Mutating a nanobody against the thioesterase YbgC

An arginine flanked by a phenylalanine and a tryptophan marks this site on the target, the acyl-CoA thioester hydrolase YbgC. It lies in the first strand of the chain, with helices and a lysine-bearing loop nearby. The binder is a nanobody (VHH). All structures and binding effects described here come from computation, not from laboratory experiments.

Target sequence: MSKMLFRWPIRVYYEDTDASGVVYHARYLFFYERARTEMLREKGYNQQYMLDKQVGFVVSRMTIDYRKPAKLDDQLVVESEIMSIRGASLTFIQRIVDCKGLVISNAECLVVCVNSSQMKPIALPKSIVAEFK

Starting nanobody: QVQLVESGGGLVQAGGSLRLSCAASGFSVSGSDAHWYRQAPGKEREWVAAINGPGGTIHYADSVKGRFTISRDNAKNTVYLQMNSLKPEDTAVYYCNVLAPGSPYWVEEYWGQGTQVTVSA

Folding the sequences together gives this model.
């Protein structure tokens, strides 16, 4: 069995670490978010598209498991896939792996498409549904 | 037709050796990231070794360093794990995993069905 994965590299910088010398747990949210942003960008859904269409994506729910700590100067990869598509929402399954392929964190992220001016749910653009279906 | 198949497992006495093979069909292992994992009964799947990218950068888990050797033969489209100085704690089902490059930033992930390795005391 096979599946398509999007892989986005992350380097851990000093700003990502806490007093214990490991990546602060909230920084993992940023790593996951960067990967989702770049996954959509790679398929043409960048900031200009969002402005032109008055479309926003908001996180409705996120679940994160922290399995192993990441440290300063680690080279990590965020692996992302879309598990499900519904009328107004995308569910992402993501994980962070080190350069060897060891999983250090897992995540599930529910993202809702909204009208950016009213912040009300709207149907996903048909082009996104077709691209990731 | 598209598959990843492990072989070479079996029963061996402690101190012995086995060579696992992971043969791909329907896609190429060339330039891929390839990994071996193992899972003992009642435990989580554990990463063992990697051979990554076209240059074949190699990594091992601490528990197997110096005893196991991963390799990739692009002509035979096969990844190998040579396991020497086997210990009872190496007993597990061994799985092959390949991340085959496609387009920029996208890979296709393949898993084999696994091969049983049993090391008797």
């Amino acid at each position: 069995m096979s599946k398509m994965l999007f892989r986005w590299p992350i380097r851990v910088y000093y700003e990502d670490t806490d007093a214990s010398g490991v990546v602060y747990h909230a920084r993992y949210l940023f790593f996951y978010e960067r990967a989702r942003t770049e996954m959509l960008r790679e398929k043409g859904y960048n900031q200009q598209y969002m402005l032109d269409k008055q479309v926003g994506f908001v996180v409705s729910r996120m679940t994160i498991d922290y399995r192993k700590p990441a440290k300063l100067d680690d080279q990590l990869v965020v692996e992302s896939e879309i598990m499900s598509i519904r009328g107004a929402s995308l569910t992402f399954i993501q994980r962070i792996v080190d350069c060897k392929g060891l999983v250090i964190s897992n995540a599930e992220c529910l993202v809702v498409c909204v009208n950016s001016s009213q912040m009300k749910p709207i149907a996903l653009p048909k082009s996104i549904v077709a691209e990731f279906k | 037709q598209v598959q990843l198949v492990e072989s070479g497992g079996g029963l061996v006495q402690a101190g012995g050796s086995l060579r696992l093979s992971c043969a791909a069909s329907g896609f190429s292992v060339s330039g891929s990231d390839a990994h071996w994992y193992r899972q003992a009964p009642g435990k989580e799947r554990e990463w063992v070794a990697a051979i990554n990218g076209p240059g074949g950068t190699i990594h091992y888990a601490d528990s197997v360093k110096g005893r196991f050797t991963i390799s990739r033969d692009n002509a035979k489209n096969t990844v190998y794990l040579q396991m020497n100085s086997l210990k009872p704690e190496d007993t597990a089902v061994y799985y092959c995993n390949v991340l085959a490059p496609g387009s920029p930033y996208w890979v296709e992930e393949y898993w084999g069905q696994g091969t049983q390795v049993t090391v008797s005391a």

Numbering runs sequentially along each chain, without an antibody scheme. At the start, the binder's CDR3 lies along the target's first strand, with Y105, V107 and E109 making backbone hydrogen bonds to target R7, L5 and K3. Binder W106 reaches toward the helices, while binder H35, Y37, W47, N52 and H59 meet the target loop around K100. Each step mutates the running best, which is initially this design.

Step 1. The E109N variant's affinity is estimated to be close to that of the running best. This CDR3 position loses its salt bridge and side-chain contact with target K3, but keeps the backbone hydrogen bond to K3 and its contact with target L5. The charge therefore seems dispensable. The mutation is not kept.

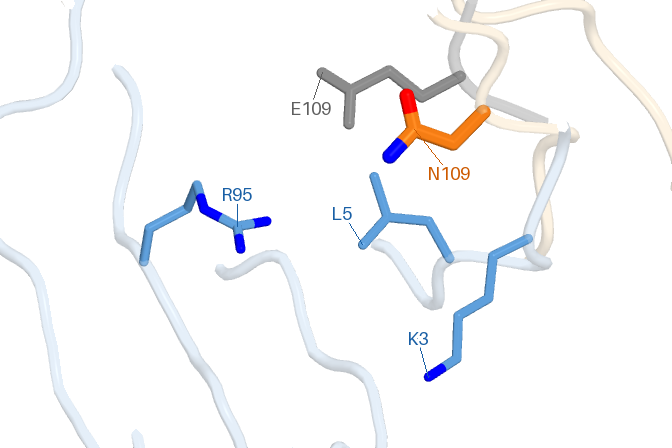
E109N near target K3, L5 and R95, with the old side chain gray, the new one orange and target residues blue. Each close-up shows one of several predicted models, with close polar atoms joined by dashes; only those that persist from model to model count as bonds in the text.

Step 2. If A50I+E109D is applied, binding is predicted to go down. In CDR2, isoleucine rests against target K100, which alanine only grazed. Aspartate keeps the charge at 109 but, perhaps because it is shorter, loses the salt bridge to target K3. Binder N52 and E108 also lose hydrogen bonds. The cost cannot be assigned to either mutation, and both are dropped.

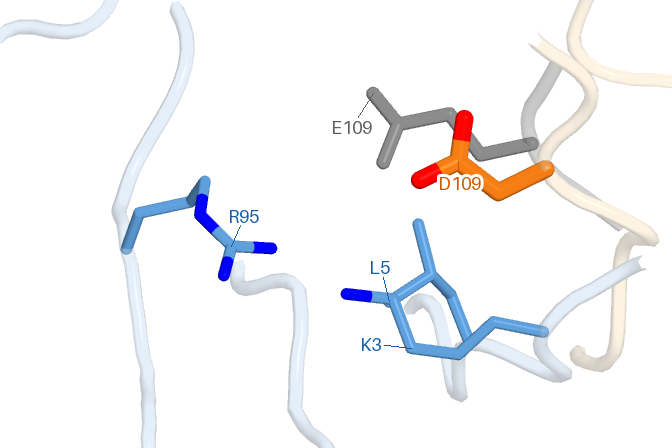
E109D beside target K3, L5 and R95.

Step 3. Under W106P+V107I, the modelled interaction is strongly disfavoured. No reliable pose emerges, so only the old contacts can guide us. Binder W106 lay against target M4, L5, F6, M39, K43 and F132 and hydrogen-bonded to E42, while V107 paired with the target strand. Proline cannot cover that surface and constrains the backbone, making it a plausible cause, though not an isolated one. Neither mutation is kept.

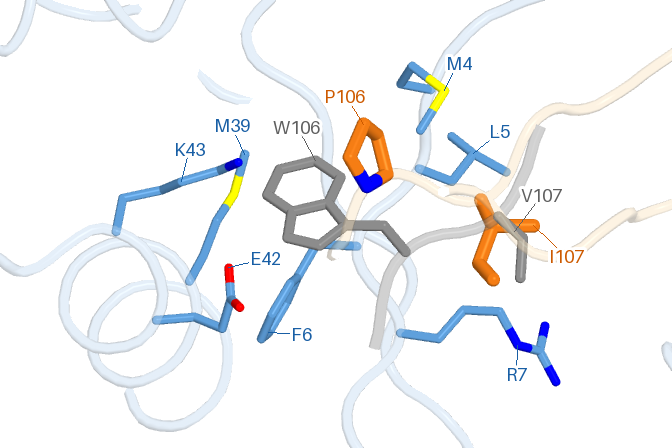
W106P+V107I laid onto the earlier pose, with target M4, L5, F6, R7, M39, E42 and K43.

Step 4. Against the running best, D33E+V107I loses heavily on predicted affinity. Again the complex cannot be placed with confidence. D33 in CDR1 formed a salt bridge with target R7, and V107 touched both R7 and L5. Each mutation adds just one carbon, but together they may crowd the arginine. The pair is discarded.

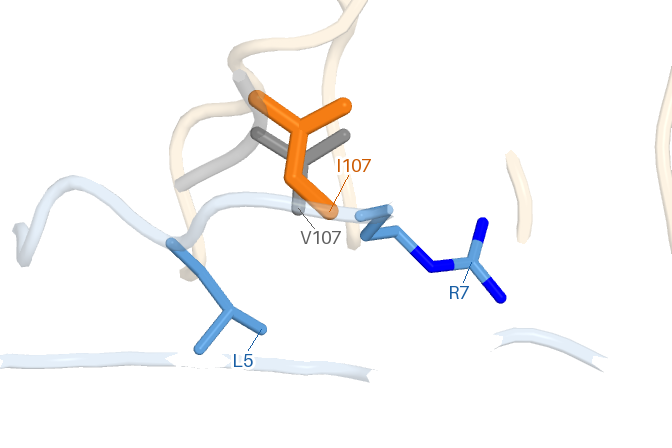
V107I with target L5 and R7.

Step 5. The affinity of L99Q+Y110L is estimated to be about level with the running best. Binder L99 in CDR3 hardly met the target, whereas glutamine hydrogen-bonds to target R7 and E79. Leucine at 110 touches target S2, as tyrosine did. Meanwhile binder D33 loses its salt bridge and binder E109 sits near the like charge of target E79, so gains and losses may cancel. The running best stays.

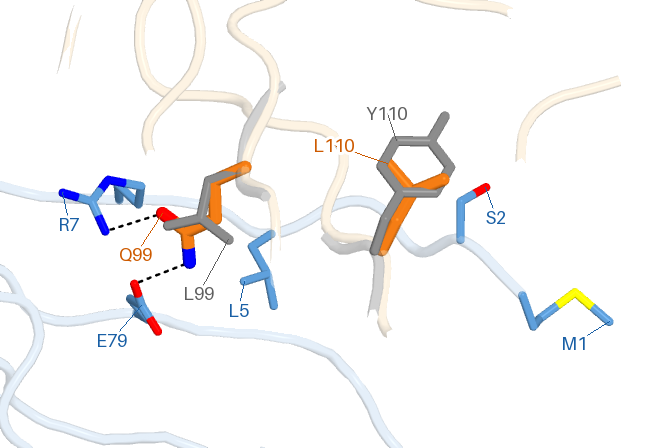
L99Q+Y110L among target M1, S2, L5, R7 and E79.

Step 6. If H35E+E108N is applied, binding is expected to fall sharply. The model finds no dependable arrangement. H35 in CDR1 had hydrogen-bonded to the backbone of target K100, and E108 in CDR3 had hydrogen-bonded to target S2 and touched M4. Two parts of the interface change at once, leaving the cause unresolved. Both mutations are rejected.

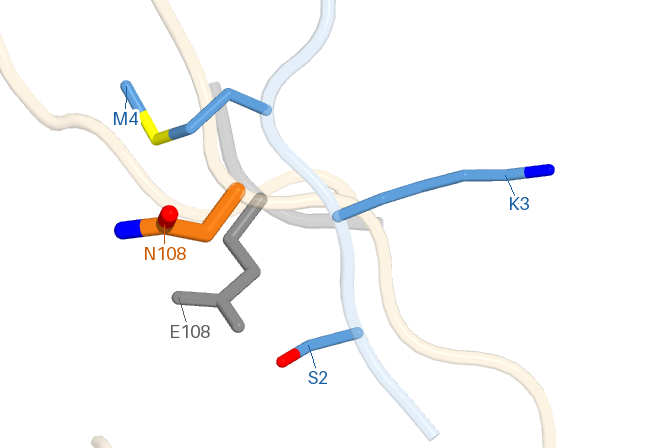
E108N next to target S2, K3 and M4.

Step 7. Under L99E, the computed interaction is disfavoured, and the pose is uncertain. The leucine only brushed target L5, R7 and E79. Glutamine, similar in shape to glutamate, was accommodated in step 5 alongside Y110L. This suggests that the problem is a negative charge near target E79, even with R7 available as a partner. Leucine stays.

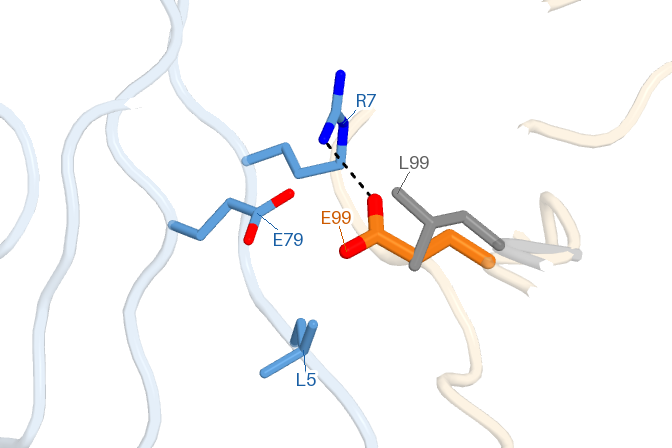
L99E with target L5, R7 and E79.

Step 8. Against the running best, E109Q ties on predicted affinity. Like asparagine, glutamine gives up the salt bridge to target K3 while preserving the backbone hydrogen bond and the contact with target L5. Binder D33, W47 and E108 lose polar contacts too, with little net effect. Strand pairing appears to matter more here than charge. E109 is retained.

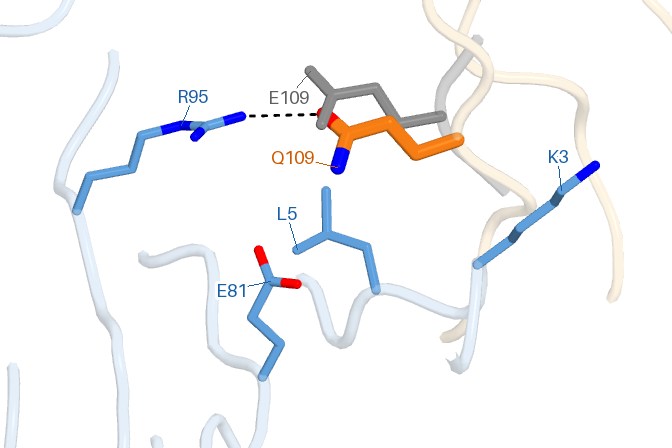
E109Q near target K3, L5, E81 and R95.

Step 9. The W106I+E108V variant's affinity is estimated to be lower than that of the running best. Isoleucine still touches target M4 and F6, but no longer reaches the helices or hydrogen-bonds to E42. Valine at 108 loses the hydrogen bond to target S2 and makes only glancing contact. Hydrophobicity alone may not replace tryptophan's reach, although the second mutation could contribute. Neither is kept.

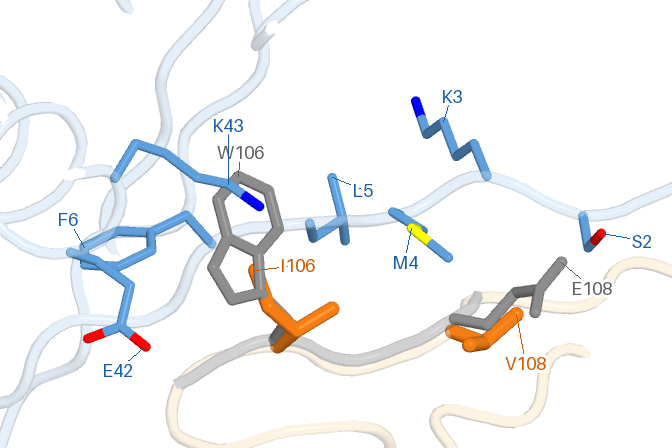
W106I+E108V with target S2, K3, M4, L5, F6, E42 and K43.

Step 10. If H35R is applied, binding is predicted to stay flat. The hydrogen bond to the backbone of target K100 disappears, and the new positive charge lies close to target R7. Binder L99 now leans on R7, which may compensate. The histidine's hydrogen bond looks nonessential, but H35 remains.

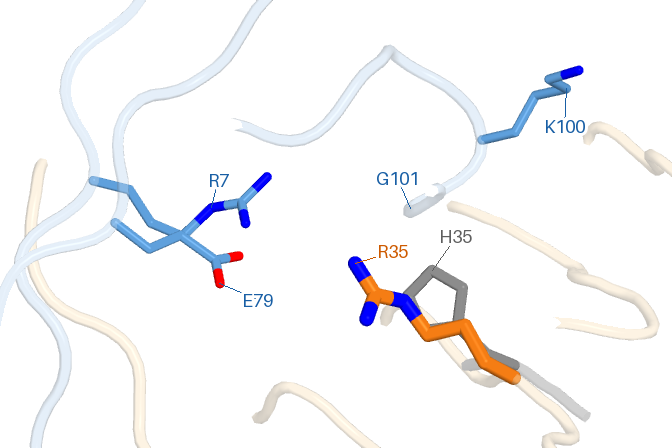
H35R amid target R7, E79, K100 and G101.

Step 11. Under A50Y, the modelled interaction is essentially unaffected. Tyrosine covers target K100 and G101, and binder H35 and W47 gain contacts with the same loop. In exchange, binder W47 and N52 lose hydrogen bonds to its backbone. There is apparently room for a large side chain, but no net reward. The mutation is not adopted.

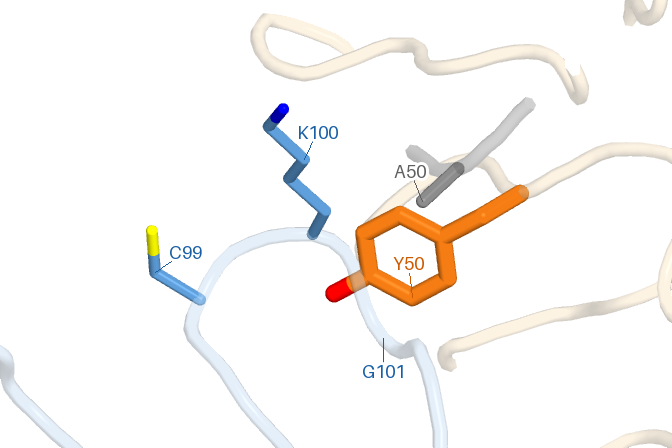
A50Y beside target C99, K100 and G101.

Step 12. Against the running best, Y110T wins on predicted affinity. Both side chains touch target S2, but the neighbouring binder W111 now makes a backbone hydrogen bond with target M1. Threonine is β-branched and suits strands, so it may help extend the pairing. Binder W47 also trades its hydrogen bond to target K100 for contact with L102. Both shifts appeared in step 9 too, so they do not guarantee a gain. Y110T is carried forward.

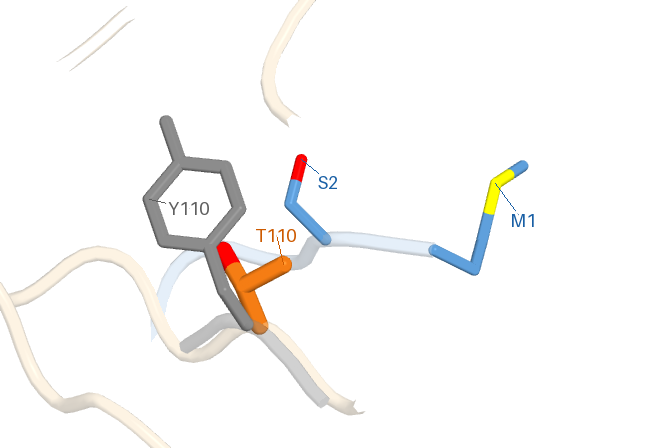
Y110T with target M1 and S2.

Step 13. The affinity of G102E+E108D is estimated to be far below that of the running best. No trustworthy pose results. Binder G102 in CDR3 had no steady contact, and E108 engaged target S2 and M4. Replacing glycine restricts a loop, and shortening the acid pulls its charge toward the backbone, but this step cannot separate those effects. The pair is dropped.

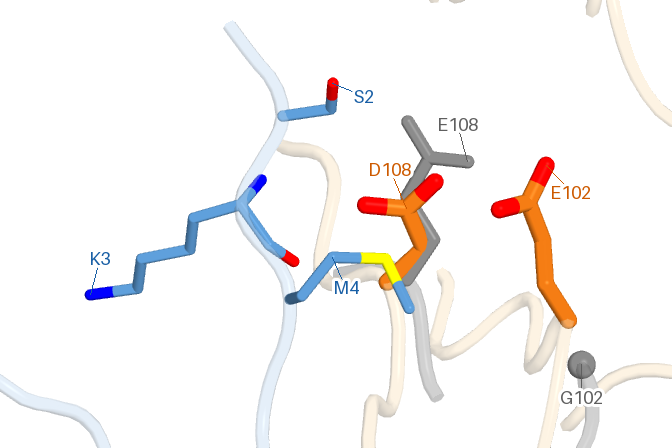
G102E+E108D laid onto the earlier pose, with target S2, K3 and M4.

Step 14. If Y105F+V107I is applied, binding is expected to hold steady. Phenylalanine keeps the contacts with target F6 and W8 and also touches E42, while isoleucine reproduces valine's contacts with L5 and R7. Both backbone hydrogen bonds survive. V107I is thus tolerated here, which shifts suspicion in steps 3 and 4 toward W106P and D33E, or the combinations. The running best is unchanged.

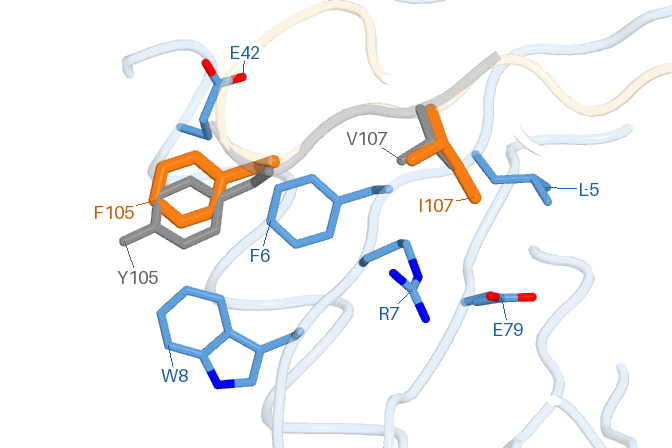
Y105F+V107I with target L5, F6, R7, W8, E42 and E79.

Step 15. Under Y105R+E108T, the computed interaction is favoured. Arginine keeps the backbone hydrogen bond to target R7, and its long side chain lies across F6 and W8 and reaches P9. Threonine at 108 has little contact with the target, and binder T110 takes over the hydrogen bond to S2. Wider coverage or a better strand-forming residue could explain the gain, and neither mutation is tested alone. Both are carried forward.

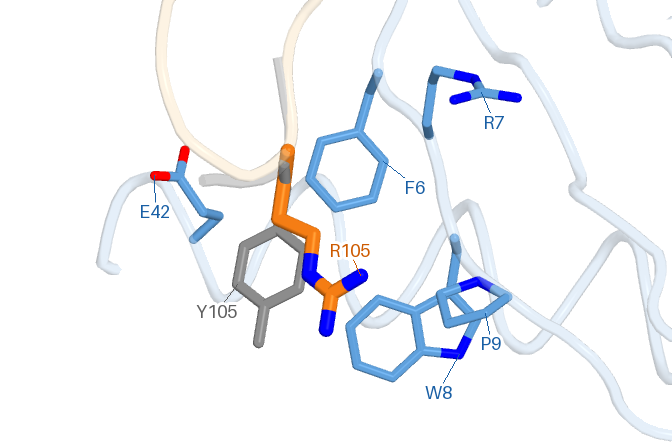
Y105R with target F6, R7, W8, P9 and E42.

Step 16. Against the running best, W106D+T110Q loses by a wide margin on predicted affinity. The model cannot settle on a pose. Aspartate would put a small, charged group on a largely hydrophobic patch, near the acidic target E42. Glutamine also replaces the threonine that hydrogen-bonded to target S2, so the blame may be shared. Both are discarded.

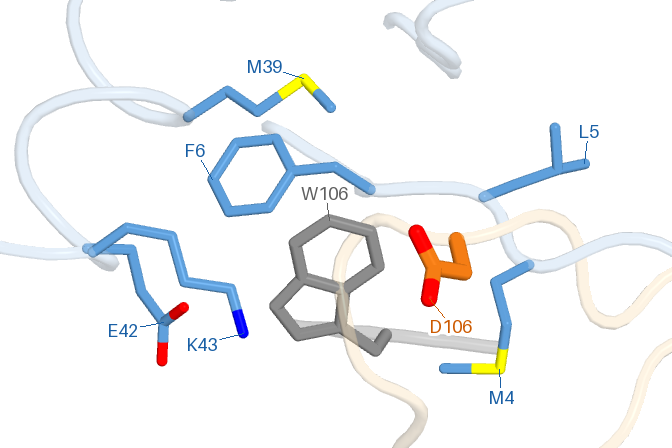
W106D laid onto the earlier pose, with target M4, L5, F6, M39, E42 and K43.

Step 17. The N52L variant's affinity is estimated to match that of the running best. In CDR2, asparagine's hydrogen bond, by now to the backbone of target K100, gives way to leucine resting against that residue. Lysine's long carbon chain can accept a nonpolar neighbour, and the exchange seems even. It is not kept at this step.

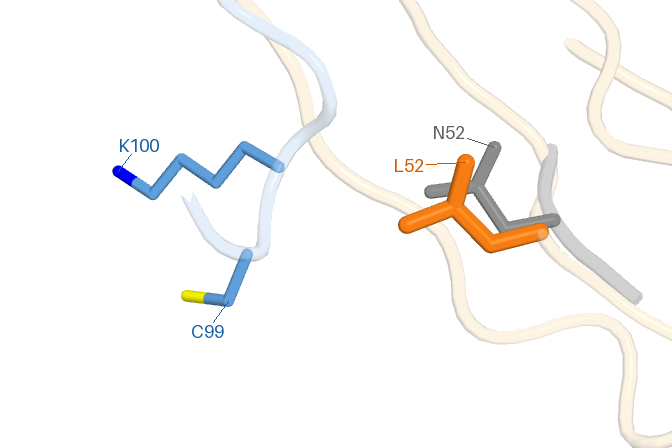
N52L beside target C99 and K100.

Step 18. If N52L+G102E is applied, binding is predicted to go up. Leucine again rests against target K100, and binder E102 now touches target M4, where glycine had no lasting contact. Since N52L alone tied, G102E appears to supply the gain, at least in leucine's company. Its poor showing in step 13 may therefore reflect E108D or the earlier background. Both mutations are kept.

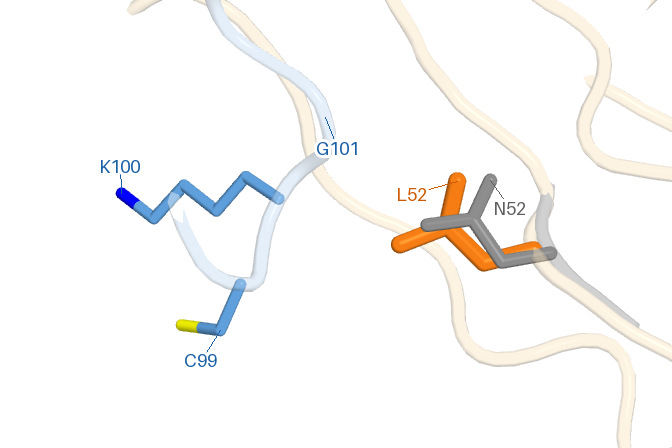
N52L with target C99, K100 and G101.

The overall best design carries N52L+G102E+Y105R+E108T+Y110T. Its modelled interface is confident, and it is predicted to bind far better than the start.

Final nanobody: QVQLVESGGGLVQAGGSLRLSCAASGFSVSGSDAHWYRQAPGKEREWVAAILGPGGTIHYADSVKGRFTISRDNAKNTVYLQMNSLKPEDTAVYYCNVLAPESPRWVTETWGQGTQVTVSA

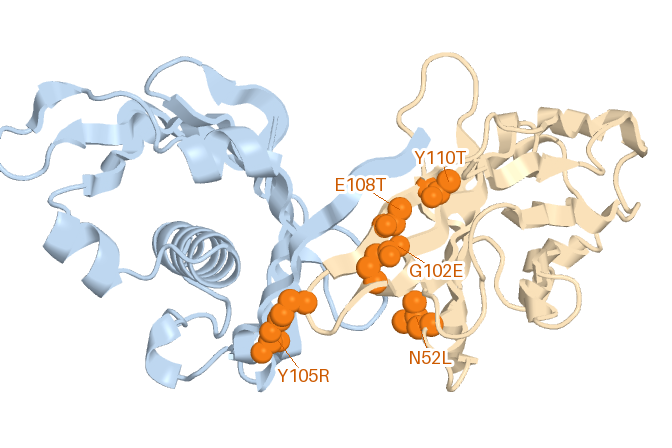
The final complex, with the target pale blue, the binder pale orange and side chains that differ from the start as orange spheres.

The predictions favour a CDR3 that pairs with the target's first strand, through the backbones of binder positions 105, 107, 109 and 111. They favour keeping tryptophan at 106, where it spans target M4, F6, M39 and K43 and hydrogen-bonds to E42. Every variant replacing it fares worse, although each carries a second mutation. Position 105 suits a long or aromatic side chain over target F6 and W8, 107 a branched hydrophobic one against L5 and R7, and 110 a threonine beside S2. The best design also has threonine at 108, and glutamate at 102 touching target M4.

The charge at binder 109 appears optional, and around target K100 the predictions accept nonpolar contact in place of hydrogen bonds without rewarding it in itself. They argue against an acid at binder 99, near target E79. With less certainty, because these were tried only in pairs, they also discourage D33E, H35E, and aspartate or asparagine at 108.